Student: The site on transcription elongation factor GreA mixes exposed hydrophobic side chains with many charged ones, spread over helices, strands and loops. How can a minibinder cover the oily patches while accommodating the charges beside them?

The target sequence is: MQNDTLLTPEGLEALRTELEELQSKRPAMAAKIKSARELGDLKENAEYHAAKEEQGFLETRIKVIENQLRTAKVVEVTSSDRVTVGSTVVVREAGGPEETWTVTGTAEADPLENKVSYESPIGSALMDASVGDTVEVQLPRGTMHLELVKID

The starting binder is: MSFERKRELIREVVEQLPDFFGPMDESELEAAFLVALMDKSDDESEKILLSLLEKYRKRMARIGKFR

Co-folded model of the target and the binder:
């Protein structure tokens, strides 16, 4: 992974916090696997196999965060009349509801929290927009229109 | 819901993401979703995932109307 991972200071701290939280789950996961192992035949022990699979996902997420932190390049969030990396915006989709999005670096992107990468179709269309602008987001299936209602 | 059902729903969500969020590593996303939902009940996880799928479905339908 040779590309820098762009993060805001807030994003950097959030990743560090998540990493600490996930690392703290390692002892409980190890205990769960040990306990499941002691219950029966490992070949037919569904509890053991599920626990091992969960451990795999936990370790995968930890590795991703560790790499993001290793390659992190922190960008300063500057208050602006235009959308930049780190901006939280309120948008209104044509024919749809208002939504709050945060434009982030790619490492910080999180669909569950409406955090979009500045490199994504939505994020890139919002970059440098001003309140009152309507941006066109080019998607494989058509064009989405977003009105920029507010920059927080 | 079963572990397999949760993984199936996560995969369905992950398959929709590139259209809106750009290219992403699917296995890393699956791990991130599963870890994020690890401490939630099965009912809560299903509601979150189905809500996302419904949101994406509605968005795609609206985009089709503007063609």

Tutor: We can follow that through successive variants, each compared with the template, meaning the best design so far. All structures and binding effects here are predictions from modelled interfaces, not measurements.

Student: What happens when the starting binder takes Arg7Glu, Glu30Ser and Phe66Tyr?

Tutor: Predicted binding is about the same, so the template stays. In the binder's first helix, Arg7 forms a salt bridge with target Glu53 and rests against target Phe57, whereas Glu7 puts like charges together. Ser30 and Tyr66 only graze the target. The contacts look poorer and do not explain the tie.

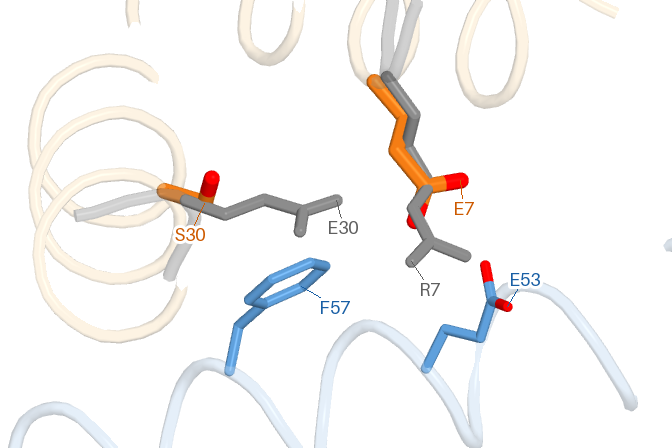
Arg7Glu and Glu30Ser are shown near target Glu53 and Phe57, with old side chains gray, new ones orange and target residues blue. In every panel, a dashed line is a polar contact in that particular model; the text goes by what most predictions agree on, which may be fewer bonds.

Student: And Ala32Phe, in the second helix?

Tutor: It is predicted to improve binding and enters the template. Alanine lies against target Arg61, while phenylalanine reaches Asp110 and Pro111 in a target loop. Binder Phe20 also gains contact with target Ile122. Proline offers a good nonpolar surface for an aromatic ring, which probably contributes to the gain.

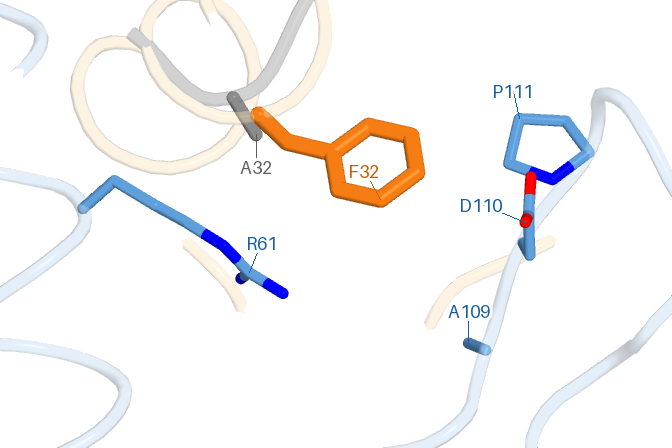
Ala32Phe is shown with target Arg61, Ala109, Asp110 and Pro111.

Student: How do Glu28Gln, Phe32Ile and Val35Tyr fare together?

Tutor: They come out behind in the prediction and are dropped. Gln28 keeps the contact with target Val64, but Ile32 loses Pro111 and only brushes that loop. Tyr35 gives up target Arg61, retains Leu22, reaches Glu18 and hydrogen bonds to Glu21. Losing the ring at 32 is a plausible cause, though the mutations are not separated.

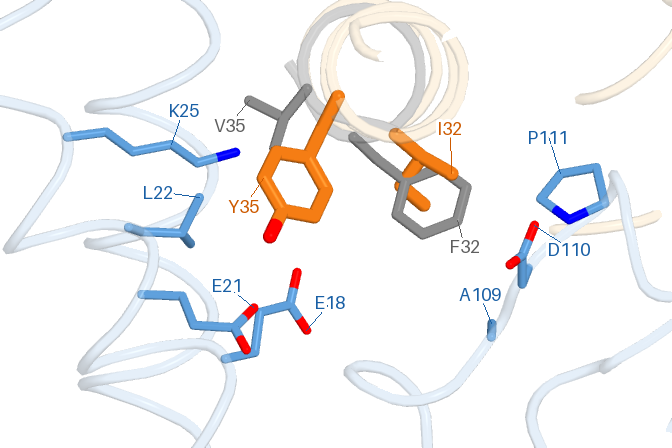
Val35Tyr and Phe32Ile are shown with target Glu18, Glu21, Leu22, Asp110 and Pro111.

Student: What about Glu28Gln with Met38Asn and Leu52Tyr?

Tutor: The calculation disfavors this variant, so it is set aside. Gln28 again meets target Val64, while the shorter, polar Asn38 loses methionine's contact with target Lys25. In the third helix, Tyr52 adds target Pro111 to its Leu112 contact, but binder Phe32 leaves Asp110 and Pro111 for Arg61. The two rings may be competing for one patch.

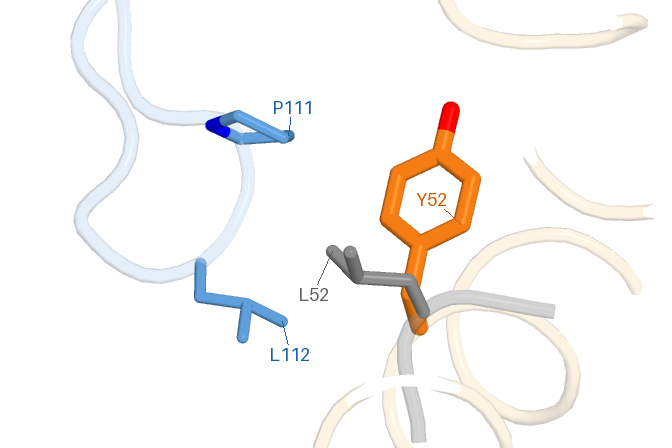
Leu52Tyr is shown beside target Pro111 and Leu112.

Student: Suppose the mutations are Arg7His, Lys55Arg and Ile63Met.

Tutor: That combination is expected to hurt, and the template is unchanged. His7 keeps target Phe57 but loses the Glu53 salt bridge. Arg55 hydrogen bonds to target Asn114, which lysine only skims, and Met63 adds target Leu139 and Thr143 to Gly142 and Met144. The lost bridge is an uncertain explanation, since the Arg7Glu variant loses it without an overall penalty.

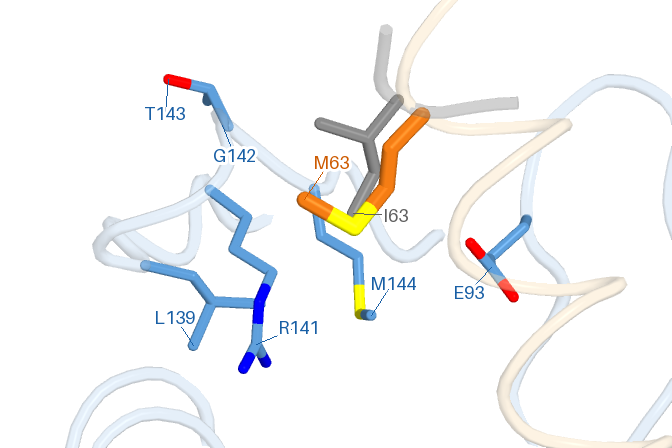
Ile63Met is shown with target Leu139, Gly142, Thr143 and Met144.

Student: What does Leu34Phe do by itself?

Tutor: It comes out ahead in the prediction and is carried forward. Leucine in the second helix touches target Phe57; phenylalanine keeps that contact and extends to Glu54. A broader, aromatic side chain likely covers this face of the target helix better, even though binder Arg7 loses its own contact with Phe57.

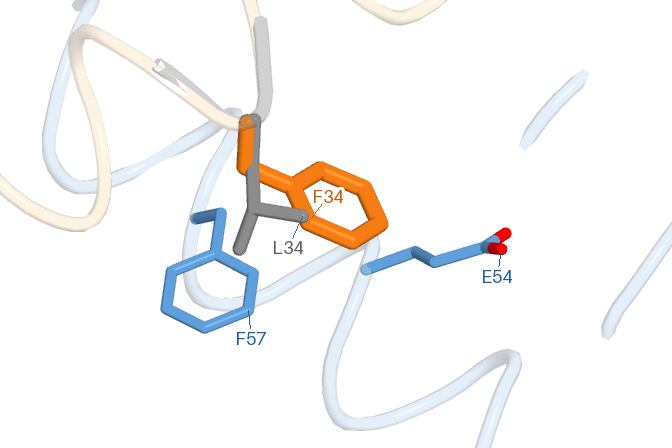
Leu34Phe is shown against target Glu54 and Phe57.

Student: How about Ala31Lys, Phe32Asn and Ile63Tyr?

Tutor: They are predicted to impair binding severely and are discarded. Ala31 sits against target Phe57 and Thr60, whereas the long, charged lysine keeps only Phe57. Asn32 loses the target's Asp110 and Pro111. Tyr63 hydrogen bonds to target Glu93 but leaves Gly142. Disturbing two neighboring nonpolar contacts may outweigh that new bond.

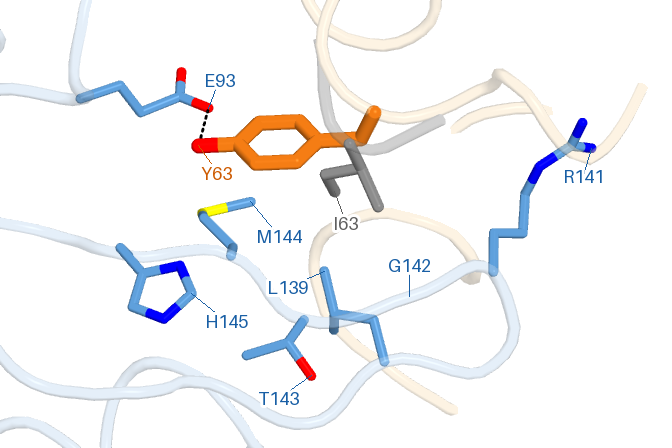
Ile63Tyr is shown with target Glu93, Gly142, Thr143 and Met144.

Student: What is the outcome for Phe3Glu, Phe34Leu and Asp39Asn?

Tutor: This variant is disfavored by the calculation and is not kept. Phe3 lies across target Ala50, Glu53 and Glu54, while glutamate finds no stable contact on that acidic surface. Leu34 undoes the earlier gain. In a binder loop, Asn39 removes a like-charge pairing with target Glu21 but also the salt bridge to Lys25. Each mutation gives something up.

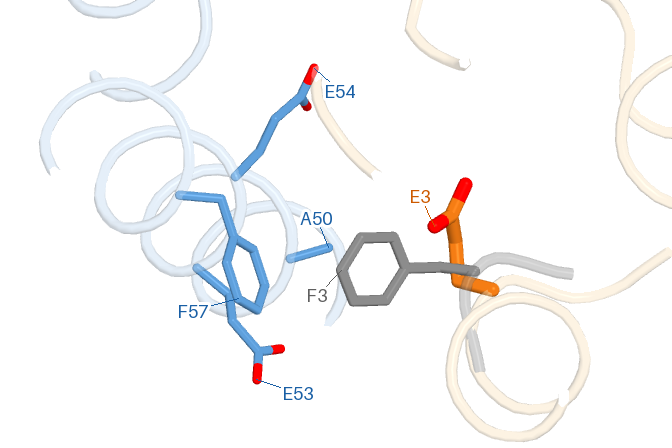
Phe3Glu is shown near target Ala50, Glu53, Glu54 and Phe57.

Student: Does the added hydroxyl of Phe21Tyr matter?

Tutor: The prediction barely moves, so Phe21 stays in the first helix. Both rings contact target Pro111, with tyrosine exchanging Ala109 for Trp101 and Val116. Nearby, binder Phe20 loses a backbone hydrogen bond to target Ser117. Either ring seems to suit this largely nonpolar patch.

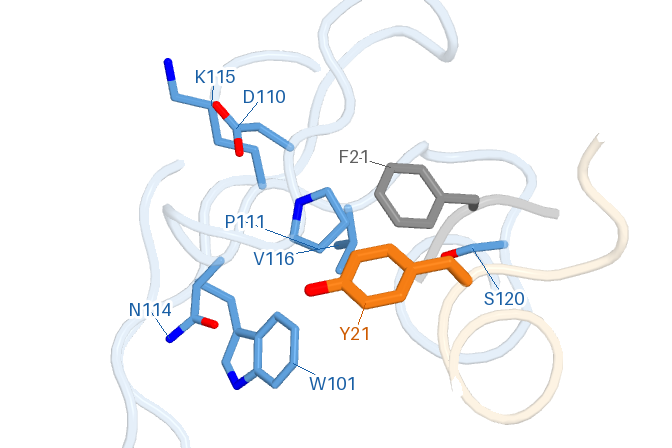
Phe21Tyr is shown with target Trp101, Pro111 and Val116.

Student: And Phe32Lys with Met38Gln and Ile63Val?

Tutor: Together they are expected to hurt, and none is retained. Lys32 hydrogen bonds to the backbone of target Ala109, but it abandons Asp110 and Pro111 and brings positive charge beside Arg61. Gln38 scarcely reaches target Lys25, while Val63 preserves the contacts with target Gly142 and Met144. The pattern again suggests that position 32 suits an aromatic ring.

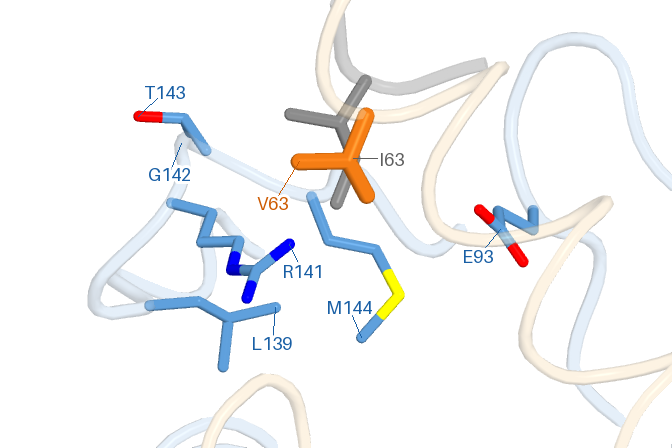
Ile63Val is shown with target Gly142, Thr143 and Met144.

Student: What if Met38Ile is the only mutation?

Tutor: It comes out roughly level in the prediction, and methionine remains. Both side chains rest against target Lys25. Lysine has a hydrocarbon stem beneath its charged tip, which either nonpolar residue can presumably cover.

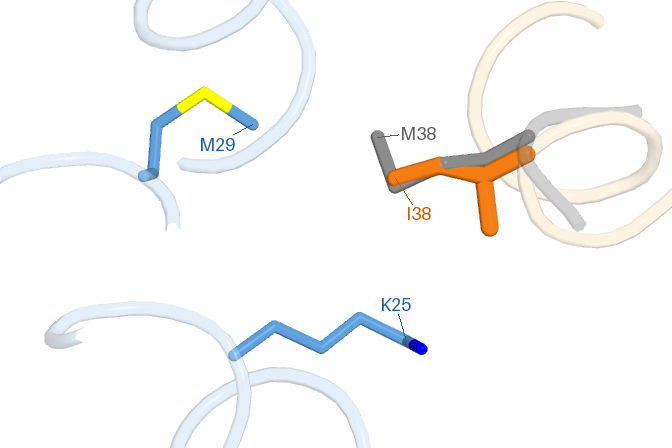
Met38Ile is shown near target Lys25 and Met29.

Student: How does the binder respond to Phe3Tyr, Gly22Gln and Arg67Gln?

Tutor: The calculation favors this variant, and all three mutations join the template. Tyr3 keeps the ring's contacts with target Ala50, Glu53 and Glu54 and adds a hydrogen bond to Glu53. Gln22 and Gln67, both in loops, touch the target only lightly. Binder Phe20 also shifts from target Val116 to Leu139. A hydroxyl suits a neighboring carboxylate, but it cannot take sole credit.

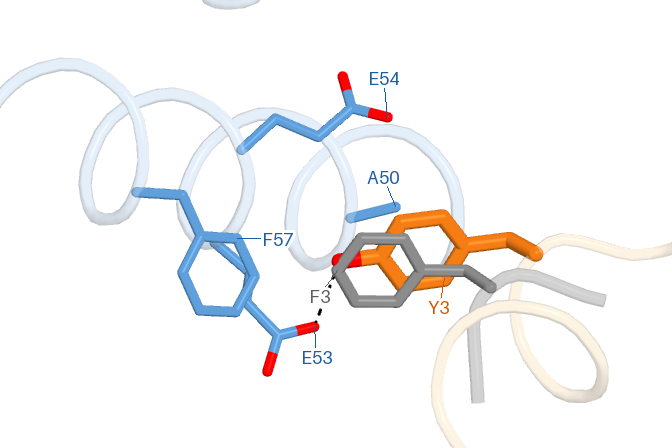
Phe3Tyr is shown with target Ala50, Glu53, Glu54 and Phe57.

Student: What comes of Ile63Val, Gly64Glu and Phe66Asn, at the end of the third helix?

Tutor: Predicted binding is essentially unchanged, so they are not adopted. Val63 keeps target Gly142 and Met144 and also meets Leu139. Position 64 only grazes target Arg141 with either residue, and Asn66 loses phenylalanine's faint contact there. This end of the helix appears fairly tolerant.

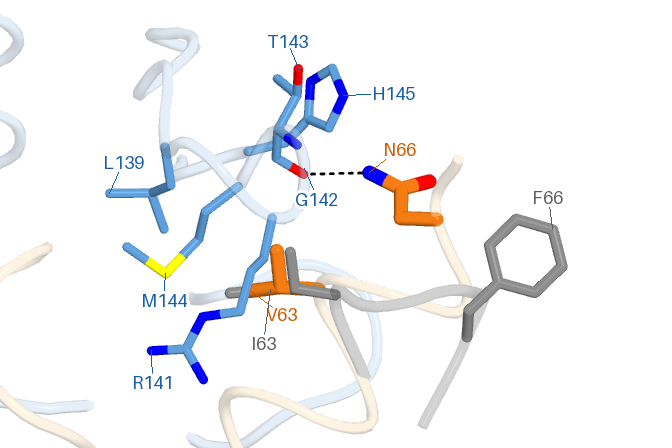
Ile63Val and Phe66Asn are shown near target Leu139, Arg141, Gly142 and Met144.

Student: And Arg7Lys, which keeps the charge?

Tutor: The calculation has no clear preference, and Arg7 stays. Lysine preserves the salt bridge to target Glu53 but loses arginine's packing against Glu53 and Phe57, which apparently contributes little.

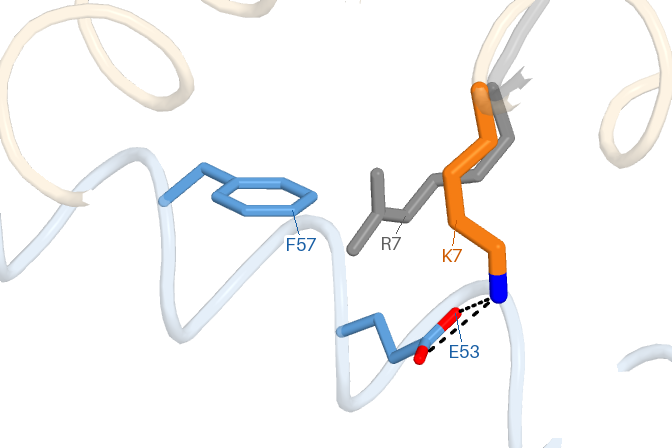
Arg7Lys is shown beside target Glu53 and Phe57.

Student: What about Ala31Leu, Phe34Leu and Val35His, all in the second helix?

Tutor: They come out far behind in the prediction and are rejected. Leu31 still meets target Phe57 and Thr60, Leu34 still meets Phe57, and the more polar His35 keeps Arg61 but loses Leu22. In the first helix, binder Tyr3 loses target Ala50 and Glu54. Both variants that enlarge Ala31 fare very poorly, hinting at limited room, although both also remove a helpful phenylalanine.

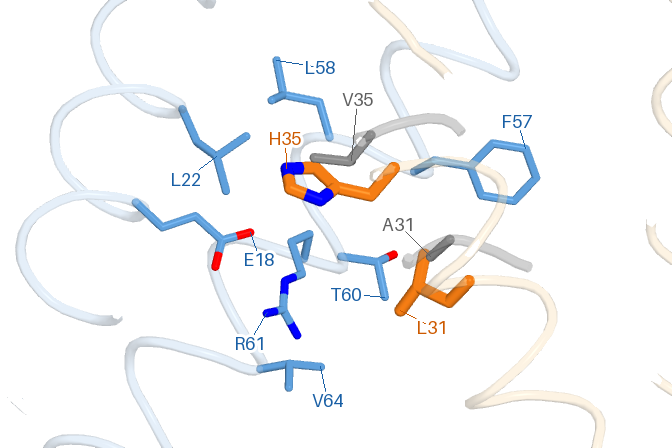
Val35His and Ala31Leu are shown with target Leu22, Phe57, Thr60 and Arg61.

Student: How does Tyr56Met fare alone?

Tutor: It is predicted to impair binding, so tyrosine is kept. Tyr56, in the third helix, only brushes target Trp101, and methionine makes no lasting contact. Binder Lys55 also loses its salt bridge to target Glu99. The ring may help position its neighbors, since its direct contact explains little.

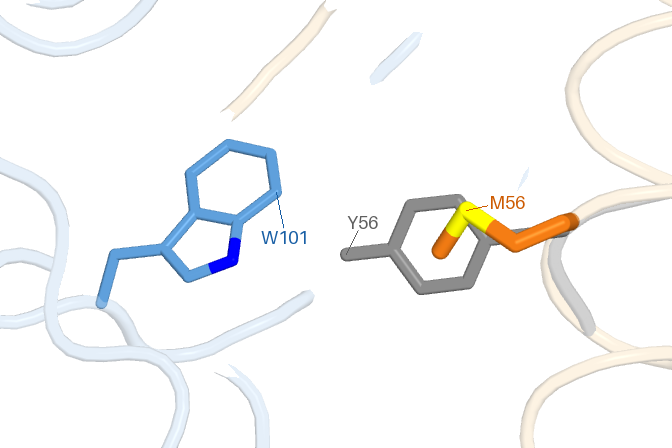
Tyr56Met is shown near target Trp101.

Student: Suppose Glu30Gln accompanies Gly64Glu and Phe66Asn.

Tutor: That is expected to help, and all three go into the template. Gln30 lies against target Phe57 just as glutamate does, while Glu64 and Asn66 barely reach the target. Those two were part of an earlier tie, which points tentatively to Gln30. Removing a negative charge near the target's acidic helix could help, but the contacts do not establish that.

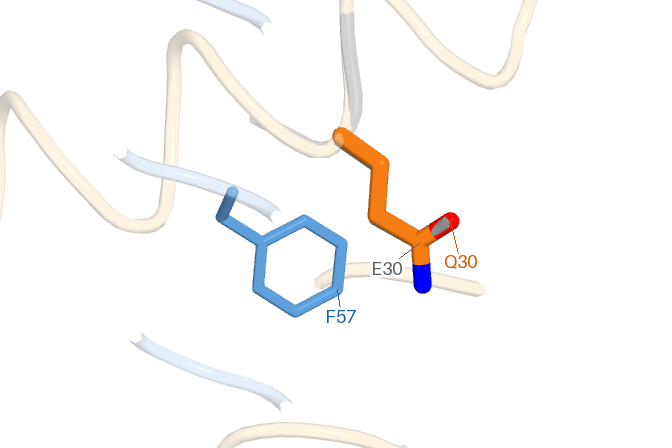
Glu30Gln is shown against target Phe57.

Student: What happens with Val35Ala?

Tutor: The calculation disfavors it, and valine stays. Val35 nestles among target Leu22, Leu58 and Arg61, whereas alanine reaches only Arg61, probably leaving a nonpolar hollow underfilled. The tyrosine and histidine variants also fall behind, consistent with a preference for a compact, branched hydrophobic residue.

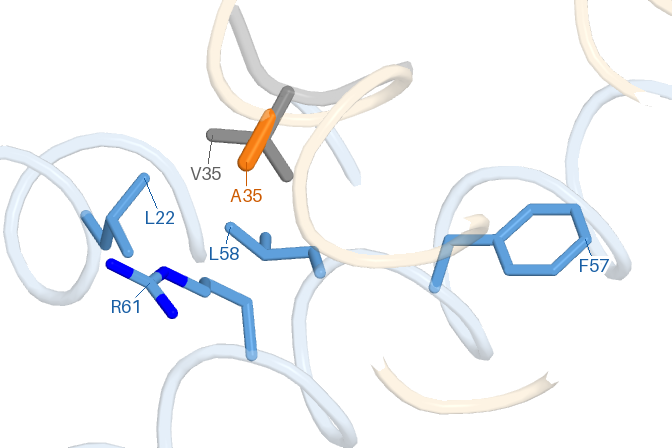
Val35Ala is shown with target Leu22, Phe57, Leu58 and Arg61.

Student: Which design is best overall?

Tutor: It is the template carrying Phe3Tyr, Gly22Gln, Glu30Gln, Ala32Phe, Leu34Phe, Gly64Glu, Phe66Asn and Arg67Gln. It comes out far ahead of the starting binder in the prediction, with a confidently modelled interface.

Its sequence is: MSYERKRELIREVVEQLPDFFQPMDESELQAFFFVALMDKSDDESEKILLSLLEKYRKRMARIEKNQ

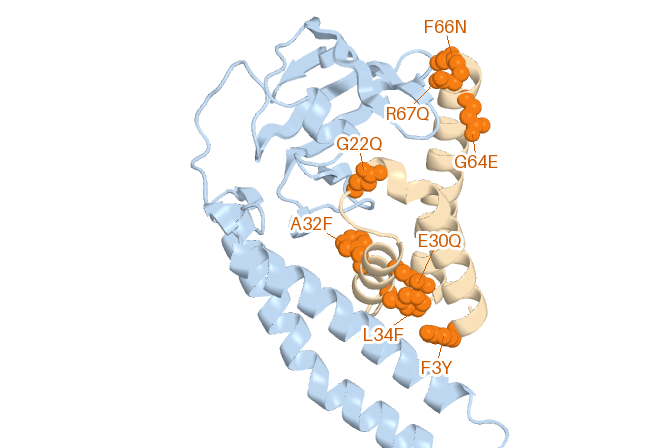
The final complex shows the target in pale blue and the binder in pale orange, with side chains that differ from the start as orange spheres.

Student: So what does this target want from a binder?

Tutor: The predictions favor a well-fitted nonpolar face on the binder's second helix. It has aromatic rings at 32, against the target's Pro111 loop, and at 34, against target Phe57, with valine at 35 reaching target Leu22 and Leu58. Single mutations support those three choices, as well as keeping Tyr56. Evidence from combined mutations suggests a small residue at 31, tyrosine at 3 beside target Glu53, and neutral glutamine at 30.

Around that core, the modelled interface accepts either tested ring at binder position 21 and methionine or isoleucine at 38. Binder Lys55, Arg59 and Arg62 pair with the target's acidic strand residues Glu93 and Glu99, though their individual value is unresolved.

The predictions argue against replacing the ring at 32, shrinking Val35, and probably against bulk at 31, an acid at 3 or a polar residue at 38. Extra hydrogen bonds are favored here only in a variant that also keeps the core packing intact.